# Mutating an antibody against a Bacillus HPr family protein

An arginine projected from a helix of the target, a Bacillus HPr family phosphocarrier protein, and met two glutamates and a leucine of the starting antibody Fv. Around it lay other basic residues and a hydrophobic patch. All structures here were computer models, and all outcomes were predicted from them rather than measured.

Target sequence: MIEKQYTIIASTGFARAATLLVRAACKFHSHVFLLHQKKCVNLKNPPKSLIDVMSLGITPGTHIQIRAEGIDEEQALQTIENQVGRSGFIDSS

Starting antibody: VH: EVQLVQSGAEVKKPGASVKVSCKASGYTFTSYAIHWVRQAPGQGLEWIGGIEPVSDYKFYRRKFQGRVTMTADTSTSTVYMELSSLRSEDTAVYYCARDGDDDNALPYWGQGTLVTVSS VL: DVQVTQSPSSLSASVGDRVTITCRSSESLDLGLVGDELSWYLHKPGKAPQLLIYEASNRASGVPDRFSGSGSGTDFTLTISSLQPEDFATYYCQQSLYYPYTFGQGTKVEIK

Modelled complex:
């Protein structure tokens, strides 16, 4: 199990970032979760996953965690971080 | 303009290995997956697997697990696919392809590499 | 693994005909809030496959508007409204929601 925390830096493009996150998560063997304010969303259960992420009410300056659990957990987190960071949604460092 | 340029045709004997290259240009190489798809004579398109260069993540279709290896060289923006223990049914045109910006479809394709396995 | 199955396997048609090809997925391809993860490709011998439709209904860049995609969930359709001489080819649907990605077995569209 691996988990990293990210700071939300932009509100624009959140739907795009959420879409990229769910799409990326579905490519890995690992289970992948988004955690925000004690809520946990399974990212590998579309269409519910995308609806749930969009319903979290995430705002700039708050924190999220992404948790991956499985044989490819490190690669999952690296790929997701790169793809979501590309959208400008999180601080990727 | 996104371009994927593959290595040339190969003729191999059963039991040998082949390594096909796919050189990418016109985009940030580490930001996109490269997929490999083949078509044997008289057959449909078959997805072999994919590689994410940023993480070196690889996913192979089960039938190729143990025989295929995909690698990425970020210094040359090149992906390689190596298929070992070749059989006659591995005769096919092999394509590399890149996914889209905001979707998982495959809008960009290499020109294809014919691999012929014959006794 | 997610299977996608095309129908028919082949068809014969004349220039100007309306052609319909169906694709069924063993799992729902609905992502939620965006288009389903189903795409359509055209393939001719000696050429790389060409993306026609992505997200079930969006035409790829440069694709003529006689090509349209429809459907959602598990059932999808590619329609060619008026077949042209260059459209005689093999067509594939592909799901790209889950690894491994899977193609349908193909539909060969031939001159009648």
């Amino acid at each position: 199990m691996i988990e990293k925390q990210y700071t939300i830096i932009a509100s624009t493009g959140f739907a795009r970032a959420a879409t990229l996150l769910v799409r990326a998560a579905c490519k890995f063997h690992s289970h992948v979760f988004l955690l925000h304010q004690k809520k946990c969303v399974n990212l590998k259960n579309p269409p519910k996953s995308l609806i749930d992420v969009m319903s979290l009410g995430i705002t700039p300056g708050t924190h999220i965690q992404i948790r991956a659990e499985g044989i490819d957990e490190e690669q999952a987190l690296q790929t997701i971080e790169n793809q979501v960071g590309r959208s400008g949604f999180i601080d990727s460092s | 303009e996104v371009q994927l340029v593959q290595s040339g045709a190969e003729v191999k004997k059963p039991g040998a290995s082949v390594k096909v290259s796919c050189k990418a240009s016109g985009y940030t190489f580490t930001s996109y997956a490269i997929h490999w798809v083949r078509q044997a004579p008289g057959q449909g398109l078959e997805w072999i697997g994919g590689i994410e260069p940023v993480s070196d993540y690889k996913f192979y279709r089960r039938k190729f697990q143990g025989r295929v290896t995909m690698t990425a060289d970020t210094s040359t923006s090149t992906v390689y696919m190596e298929l070992s223990s070749l059989r006659s049914e591995d005769t096919a045109v092999y394509y590399c392809a890149r996914d889209g910006d905001d979707d998982n479809a495959l809008p960009y394709w290499g020109q294809g590499t014919l691999v012929t396995v014959s006794s | 693994d997610v299977q996608v199955t095309q129908s028919p396997s082949s068809l014969s048609a004349s220039v100007g005909d309306r052609v319909t090809i169906t694709c069924r997925s063993s799992e729902s391809l609905d992502l939620g809030l965006v288009g389903d993860e189903l795409s359509w490709y055209l393939h001719k011998p000696g050429k790389a496959p060409q993306l026609l439709i992505y997200e079930a209904s969006n035409r790829a860049s440069g694709v003529p508007d006689r090509f349209s995609g429809s459907g959602s969930g598990t059932d999808f359709t590619l329609t060619i409204s008026s077949l042209q001489p260059e459209d005689f080819a093999t067509y594939y649907c592909q799901q790209s929601l889950y690894y491994p990605y899977t193609f349908g077995q193909g539909t060969k569209v031939e001159i009648k």

Numbering is sequential along each chain. Antibody residues are labelled heavy or light, and unlabelled residues belong to the target. Each mutant was built on the incumbent, the best design up to that point, and compared with it.

## Mutant 1

Under light p.Gly32Pro, interaction with the target was predicted to be strongly disfavored. The CDR-L1 glycine had only grazed Pro47 and Leu50. Proline rested against Pro47, but light Leu31 lost Val22, and heavy Asp99 lost its salt bridge to Lys27. Proline's restricted backbone may have suited this loop poorly. Glycine stayed.

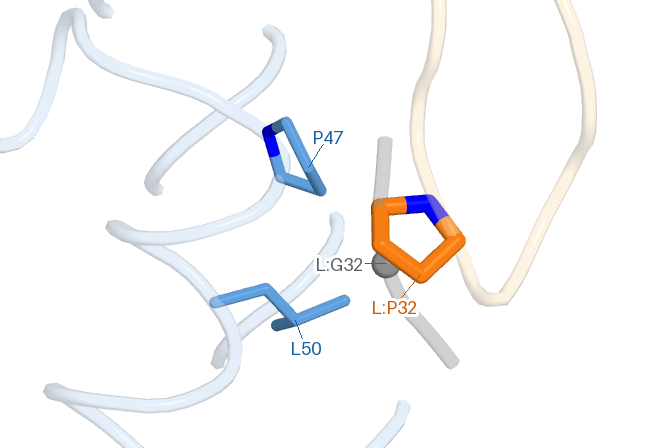
Light p.Gly32Pro beside Pro47 and Leu50, with the old residue gray, the new one orange and target residues blue. Only one of the repeated predictions is pictured each time, with dashes for its possible hydrogen bonds; the text follows the consensus of the predictions, so the two can differ.

## Mutant 2

Heavy p.Ser31Arg seemed not to matter for predicted binding. This CDR-H1 position hydrogen-bonded to Arg86 through its backbone, before and after. Arginine added packing against Arg86 but brought two positive charges together, so the effects may have cancelled. Heavy Glu52 also lost its salt bridge to Lys27. Serine was retained.

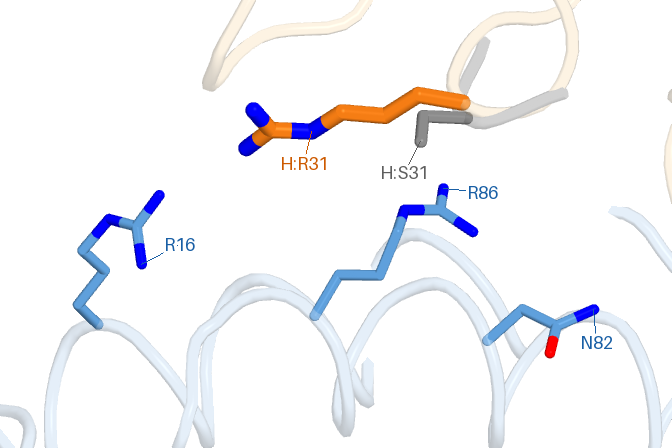
Heavy p.Ser31Arg with Arg16, Asn82 and Arg86.

## Mutant 3

Against the target, the light p.Leu31Phe/p.Glu37Val form was predicted to perform far worse than the incumbent. In CDR-L1, phenylalanine kept leucine's contacts with Val22, Arg23 and Pro46 and added Thr19. Valine, however, gave up glutamate's salt bridge to Arg23, and the heavy chain's bridges to Lys27 also disappeared. Lost charge pairing was a plausible cause, although neither mutation was tested alone. Both were discarded.

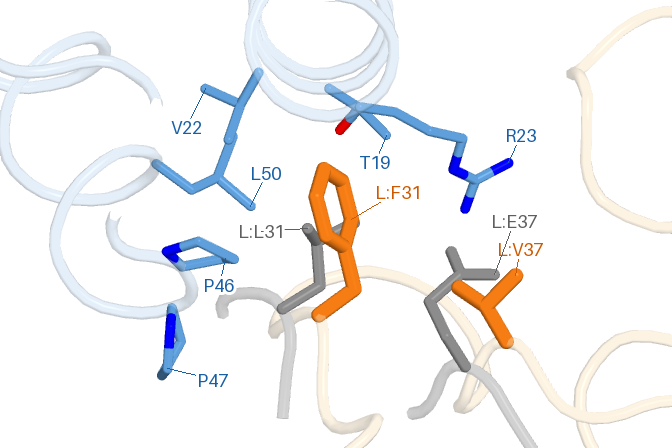
Light p.Leu31Phe/p.Glu37Val with Thr19, Val22, Arg23 and Pro46.

## Mutant 4

Applied to the incumbent, heavy p.Phe59Asn favored predicted binding. The CDR-H2 phenylalanine had lain against His29, whereas the smaller, polar asparagine merely brushed Lys27. Light Leu31 also lost Val22, and light Leu97 lost Pro46. These contacts did not explain the gain. The mutant became the incumbent.

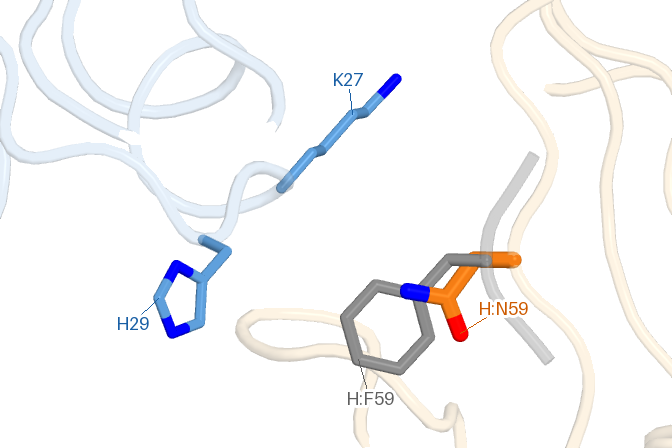
Heavy p.Phe59Asn with Lys27 and His29.

## Mutant 5

With heavy p.Asp101Trp/p.Asp102Tyr and light p.Asp30Tyr, the modelled interaction was disfavored. In CDR-H3, tryptophan kept the backbone hydrogen bond to Arg86 and added packing there. Heavy Tyr102 lay against Arg16, Thr19 and Leu20 but forfeited the salt bridge to Arg16. Light Tyr30 met Pro47 as aspartate had. Removing three acids facing a basic surface may have cost more than the rings repaid. None was kept.

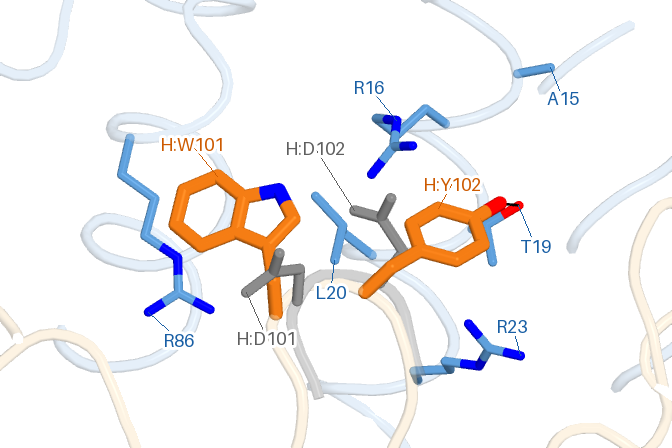
Heavy p.Asp101Trp/p.Asp102Tyr with Arg16, Thr19, Leu20, Arg23 and Arg86.

## Mutant 6

Heavy p.Asn59Asp/p.Gly100Arg with light p.Tyr101Asp seemed to hurt predicted binding badly. In CDR-L3, light Asp101 turned a marginal contact with Lys27 into a salt bridge, while heavy Glu52 lost its own bridge to that lysine. Heavy Asp59 still scarcely reached Lys27. Heavy Arg100 found no stable partner where glycine had skimmed Arg86, and heavy Tyr32 lost Arg86. A bulky cation near that arginine may have been disruptive. The incumbent stood.

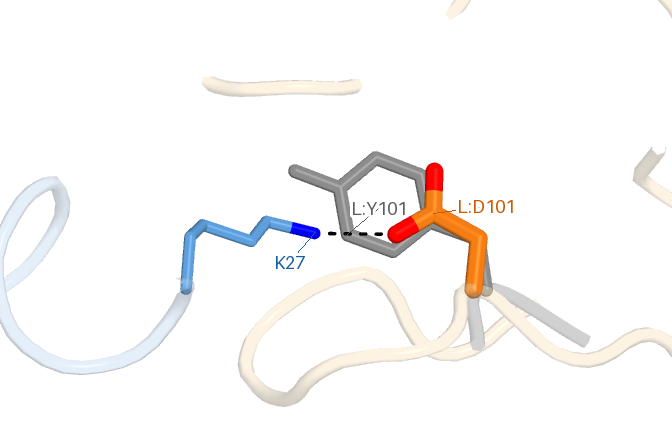
Light p.Tyr101Asp with Lys27.

## Mutant 7

The heavy p.Glu52Asp form was computed to perform worse than the incumbent. The CDR-H2 glutamate had paired with Lys27 and leaned on Thr79. Aspartate made only glancing contact with Thr79, Asn82 and Gln83. It carried the same charge on a side chain one carbon shorter, so reach probably mattered, even though heavy Asn104 gained a hydrogen bond to Lys27. Glutamate stayed.

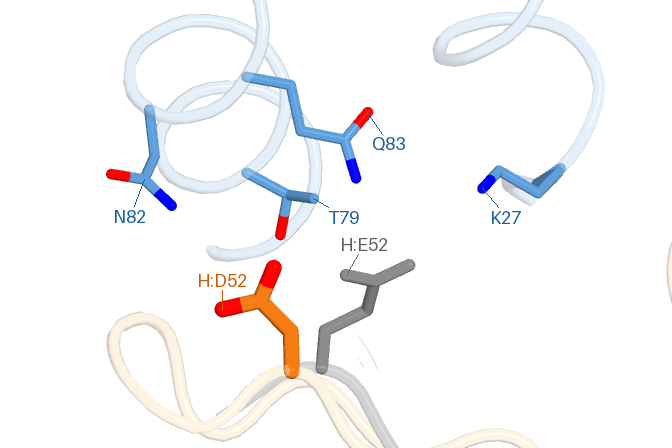
Heavy p.Glu52Asp with Lys27, Thr79, Asn82 and Gln83.

## Mutant 8

Applied to the incumbent, heavy p.Asn59Val/p.Asp103Asn with light p.Glu37Arg strongly disfavored predicted binding. The mutant could not be placed reliably on the target, so its contacts were unknown. Beforehand, heavy Asn59 and heavy Asp103 had hardly engaged the target, whereas light Glu37 had formed a salt bridge to Arg23. Repulsion from reversing that charge was therefore a reasonable suspect. All three were dropped.

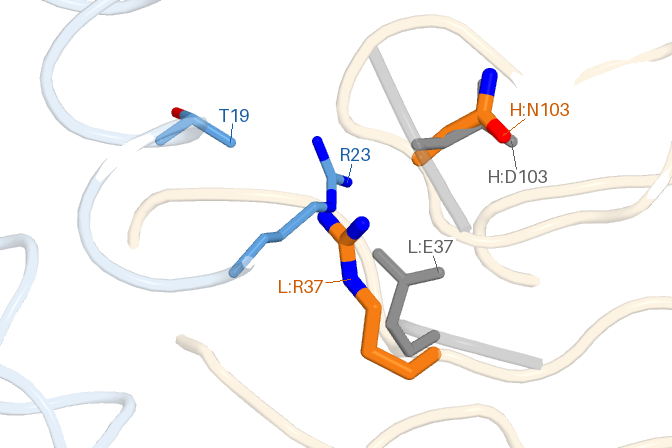
Light p.Glu37Arg and heavy p.Asp103Asn, overlaid on the earlier design's pose, with Thr19 and Arg23.

## Mutant 9

Under light p.Leu33Ile, the interaction was predicted to be essentially unaffected. The CDR-L1 leucine had covered Leu50, Ile51 and Met54, and isoleucine kept Leu50 and Met54. This hydrophobic patch apparently accepted either aliphatic shape. Leucine remained.

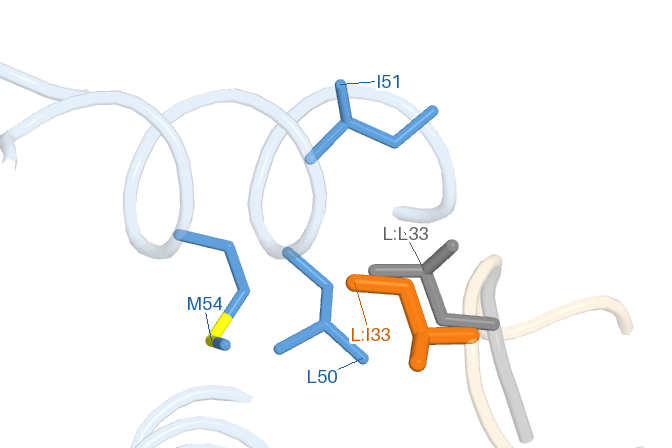
Light p.Leu33Ile with Leu50, Ile51 and Met54.

## Mutant 10

Light p.Leu31Gly/p.Gly35Asp appeared to harm predicted binding severely. Leucine had rested on Pro46, and light Gly35 had just reached Arg23. No trustworthy arrangement emerged for the mutant, leaving no new contacts to interpret. Removing a hydrophobic side chain and changing where glycine sat may have reshaped CDR-L1. Neither mutation advanced.

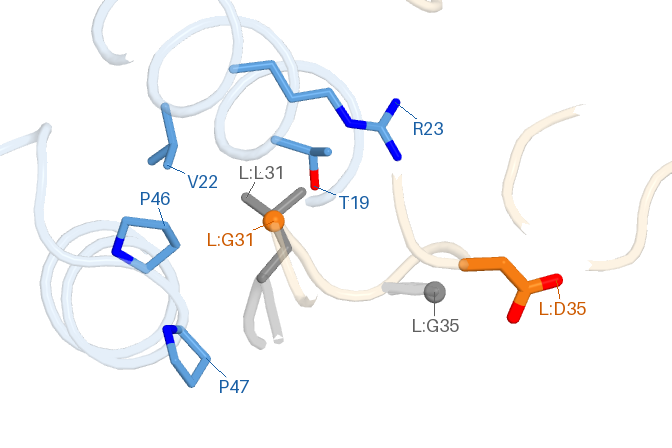
Light p.Leu31Gly/p.Gly35Asp with Thr19, Val22, Arg23, Pro46 and Pro47.

## Mutant 11

The form carrying heavy p.Asp102Tyr and light p.Asp30Met was predicted to perform on a par with the incumbent. Tyrosine again lost the Arg16 salt bridge, but it packed against Arg16 and Leu20 and preserved the backbone hydrogen bond to Arg23. Methionine maintained contact with Pro47. These two acids thus looked replaceable, which cast suspicion on heavy Trp101, or on cumulative charge loss, in mutant 5. The incumbent was unchanged.

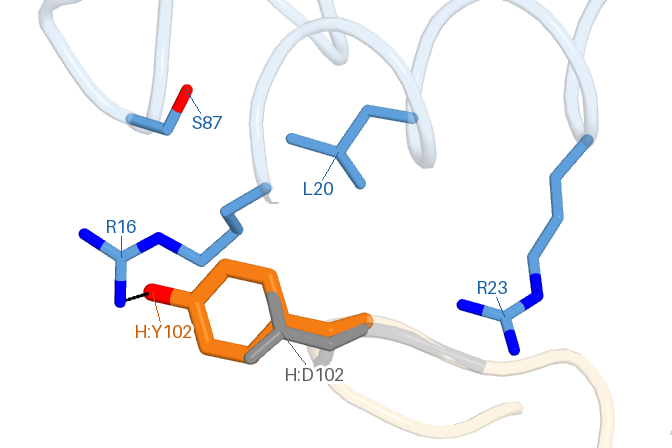
Heavy p.Asp102Tyr with Arg16, Leu20 and Arg23.

## Mutant 12

Introduced into the incumbent, heavy p.Asp103Leu with light p.Leu31Ile/p.Tyr98Arg favored predicted binding. The CDR-H3 aspartate had made little contact with Arg23. Leucine nestled against Arg23, Ala24 and Gln83, and its backbone hydrogen-bonded to Lys27. Long polar side chains have nonpolar stems, which may explain that fit.

Light Ile31 kept Pro46 and added Arg23, while light Arg98 in CDR-L3 exchanged tyrosine's Cys26 contact for Lys27. Heavy Glu52 traded its Lys27 salt bridge for a hydrogen bond to Thr79. No single mutation could be credited, and all three were carried forward.

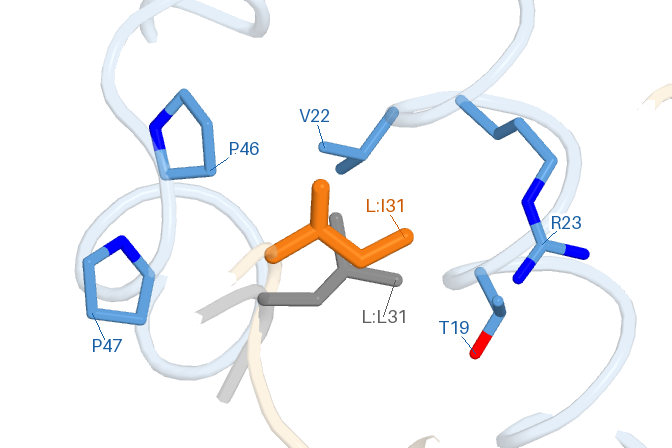
Light p.Leu31Ile with Thr19, Val22, Arg23, Pro46 and Pro47.

## Mutant 13

With heavy p.Tyr57Ile and light p.Glu37Asp, the computed interaction was favored. In CDR-H2, isoleucine kept tyrosine's packing against Gln75 and Gln78 but lost the hydrogen bond and packing with Glu74. Nearby, heavy Glu52 and heavy Ser55 gained hydrogen bonds to Asn82, and heavy Val54 regained contact with it. The smaller side chain perhaps let the loop settle against this helix. Light Asp37 preserved the Arg23 salt bridge. Both entered the incumbent, their separate contributions unresolved.

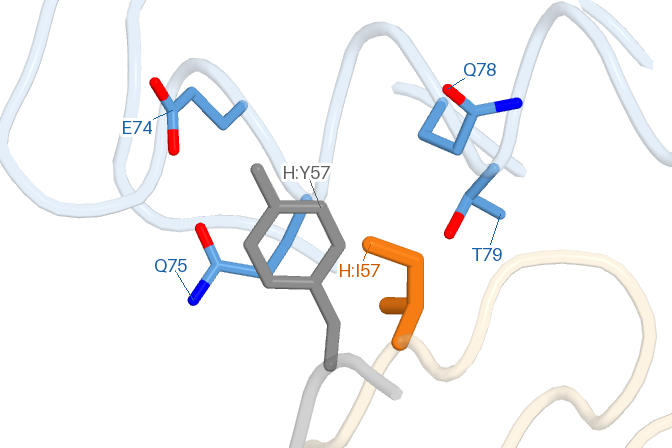
Heavy p.Tyr57Ile with Glu74, Gln75, Gln78 and Thr79.

## Mutant 14

Light p.Asp37Glu/p.Ser96Gly seemed to make little difference to predicted binding. The restored glutamate still paired with Arg23, suggesting that either acid served here. The CDR-L3 serine had hydrogen-bonded to Lys27 through its backbone, and glycine did likewise. Heavy Asp101 lost a salt bridge to Arg86 without an evident net penalty. Neither mutation was adopted.

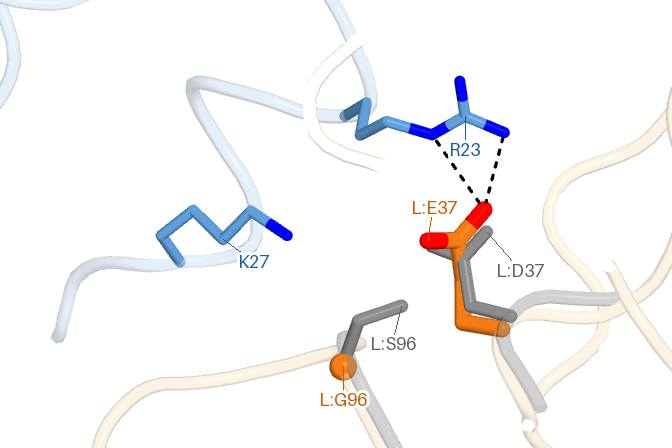
Light p.Asp37Glu/p.Ser96Gly with Arg23 and Lys27.

## Mutant 15

Against the target, the light p.Asp30Tyr form was expected to perform about as well as the incumbent. Both side chains lay against Pro47. Together with the methionine in mutant 11, this suggested a permissive CDR-L1 position, and made this tyrosine a less likely culprit in mutant 5. Aspartate stayed.

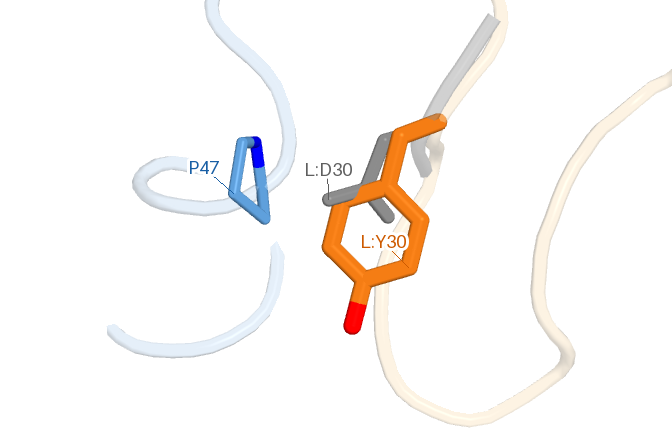
Light p.Asp30Tyr with Pro47.

## Mutant 16

Applied to the incumbent, heavy p.Asp101Pro with light p.Gly32Leu disfavored predicted binding. The aspartate had supplied backbone hydrogen bonds to Arg16 and Arg86 and a salt bridge to Arg86, all of which proline lost. Leucine packed against Pro47, Leu50 and Ile51, where glycine had made only faint contact. The polar losses may have outweighed that packing, or CDR-L1 may have needed its glycine, as mutant 1 hinted. Both were rejected.

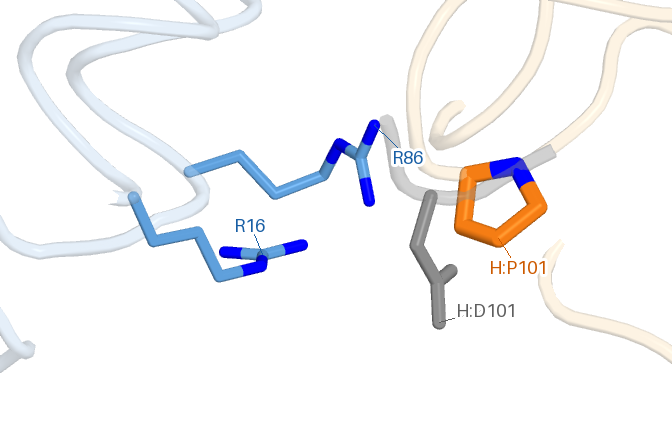
Heavy p.Asp101Pro with Arg16 and Arg86.

## What the target wanted from a binder

The best design was mutant 13, which combined heavy p.Tyr57Ile/p.Phe59Asn/p.Asp103Leu with light p.Leu31Ile/p.Glu37Asp/p.Tyr98Arg. It was predicted to bind far better than the starting antibody, through a confidently modelled interface.

Final antibody: VH: EVQLVQSGAEVKKPGASVKVSCKASGYTFTSYAIHWVRQAPGQGLEWIGGIEPVSDIKNYRRKFQGRVTMTADTSTSTVYMELSSLRSEDTAVYYCARDGDDLNALPYWGQGTLVTVSS VL: DVQVTQSPSSLSASVGDRVTITCRSSESLDIGLVGDDLSWYLHKPGKAPQLLIYEASNRASGVPDRFSGSGSGTDFTLTISSLQPEDFATYYCQQSLRYPYTFGQGTKVEIK

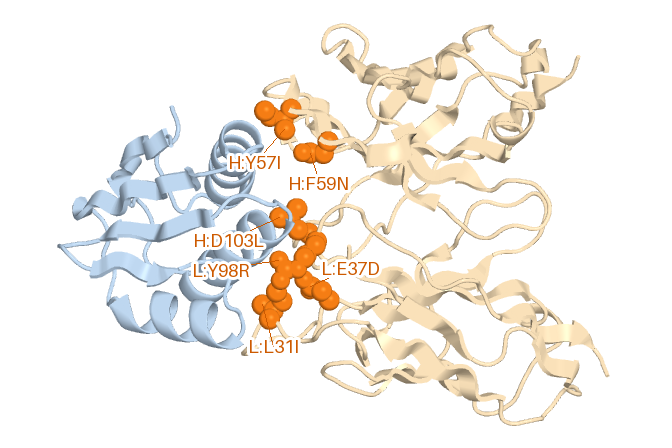
The whole final complex, with the target pale blue, the antibody pale orange and side chains that differ from the start as orange spheres.

The predictions favored acids facing the target's arginines. Light Glu55 and either acid at light position 37 paired with Arg23, while heavy Asp101 engaged Arg86. Heavy Asp102 paired with Arg16, although tyrosine seemed tolerable there. Lys27 was ultimately held by hydrogen bonds from light Tyr101 and the CDR-L3 and CDR-H3 backbones.

They also favored designs with aliphatic side chains around those charges: heavy Leu103 and light Ile31 against Arg23, leucine or isoleucine at light position 33 against Leu50, and heavy Ile57 against Gln75 and Gln78. In CDR-H2, they preferred glutamate's reach at heavy position 52, beside Thr79 and Asn82, and asparagine over phenylalanine at heavy position 59.

The predictions argued against shortening heavy Glu52 or placing proline at light position 32. On evidence from combined mutations only, they also discouraged removing the acid at light position 37 or heavy position 101, stripping the side chain from light position 31, and replacing light Gly35 or heavy Gly100 with charged residues. Extra packing alone did not reliably improve predicted binding.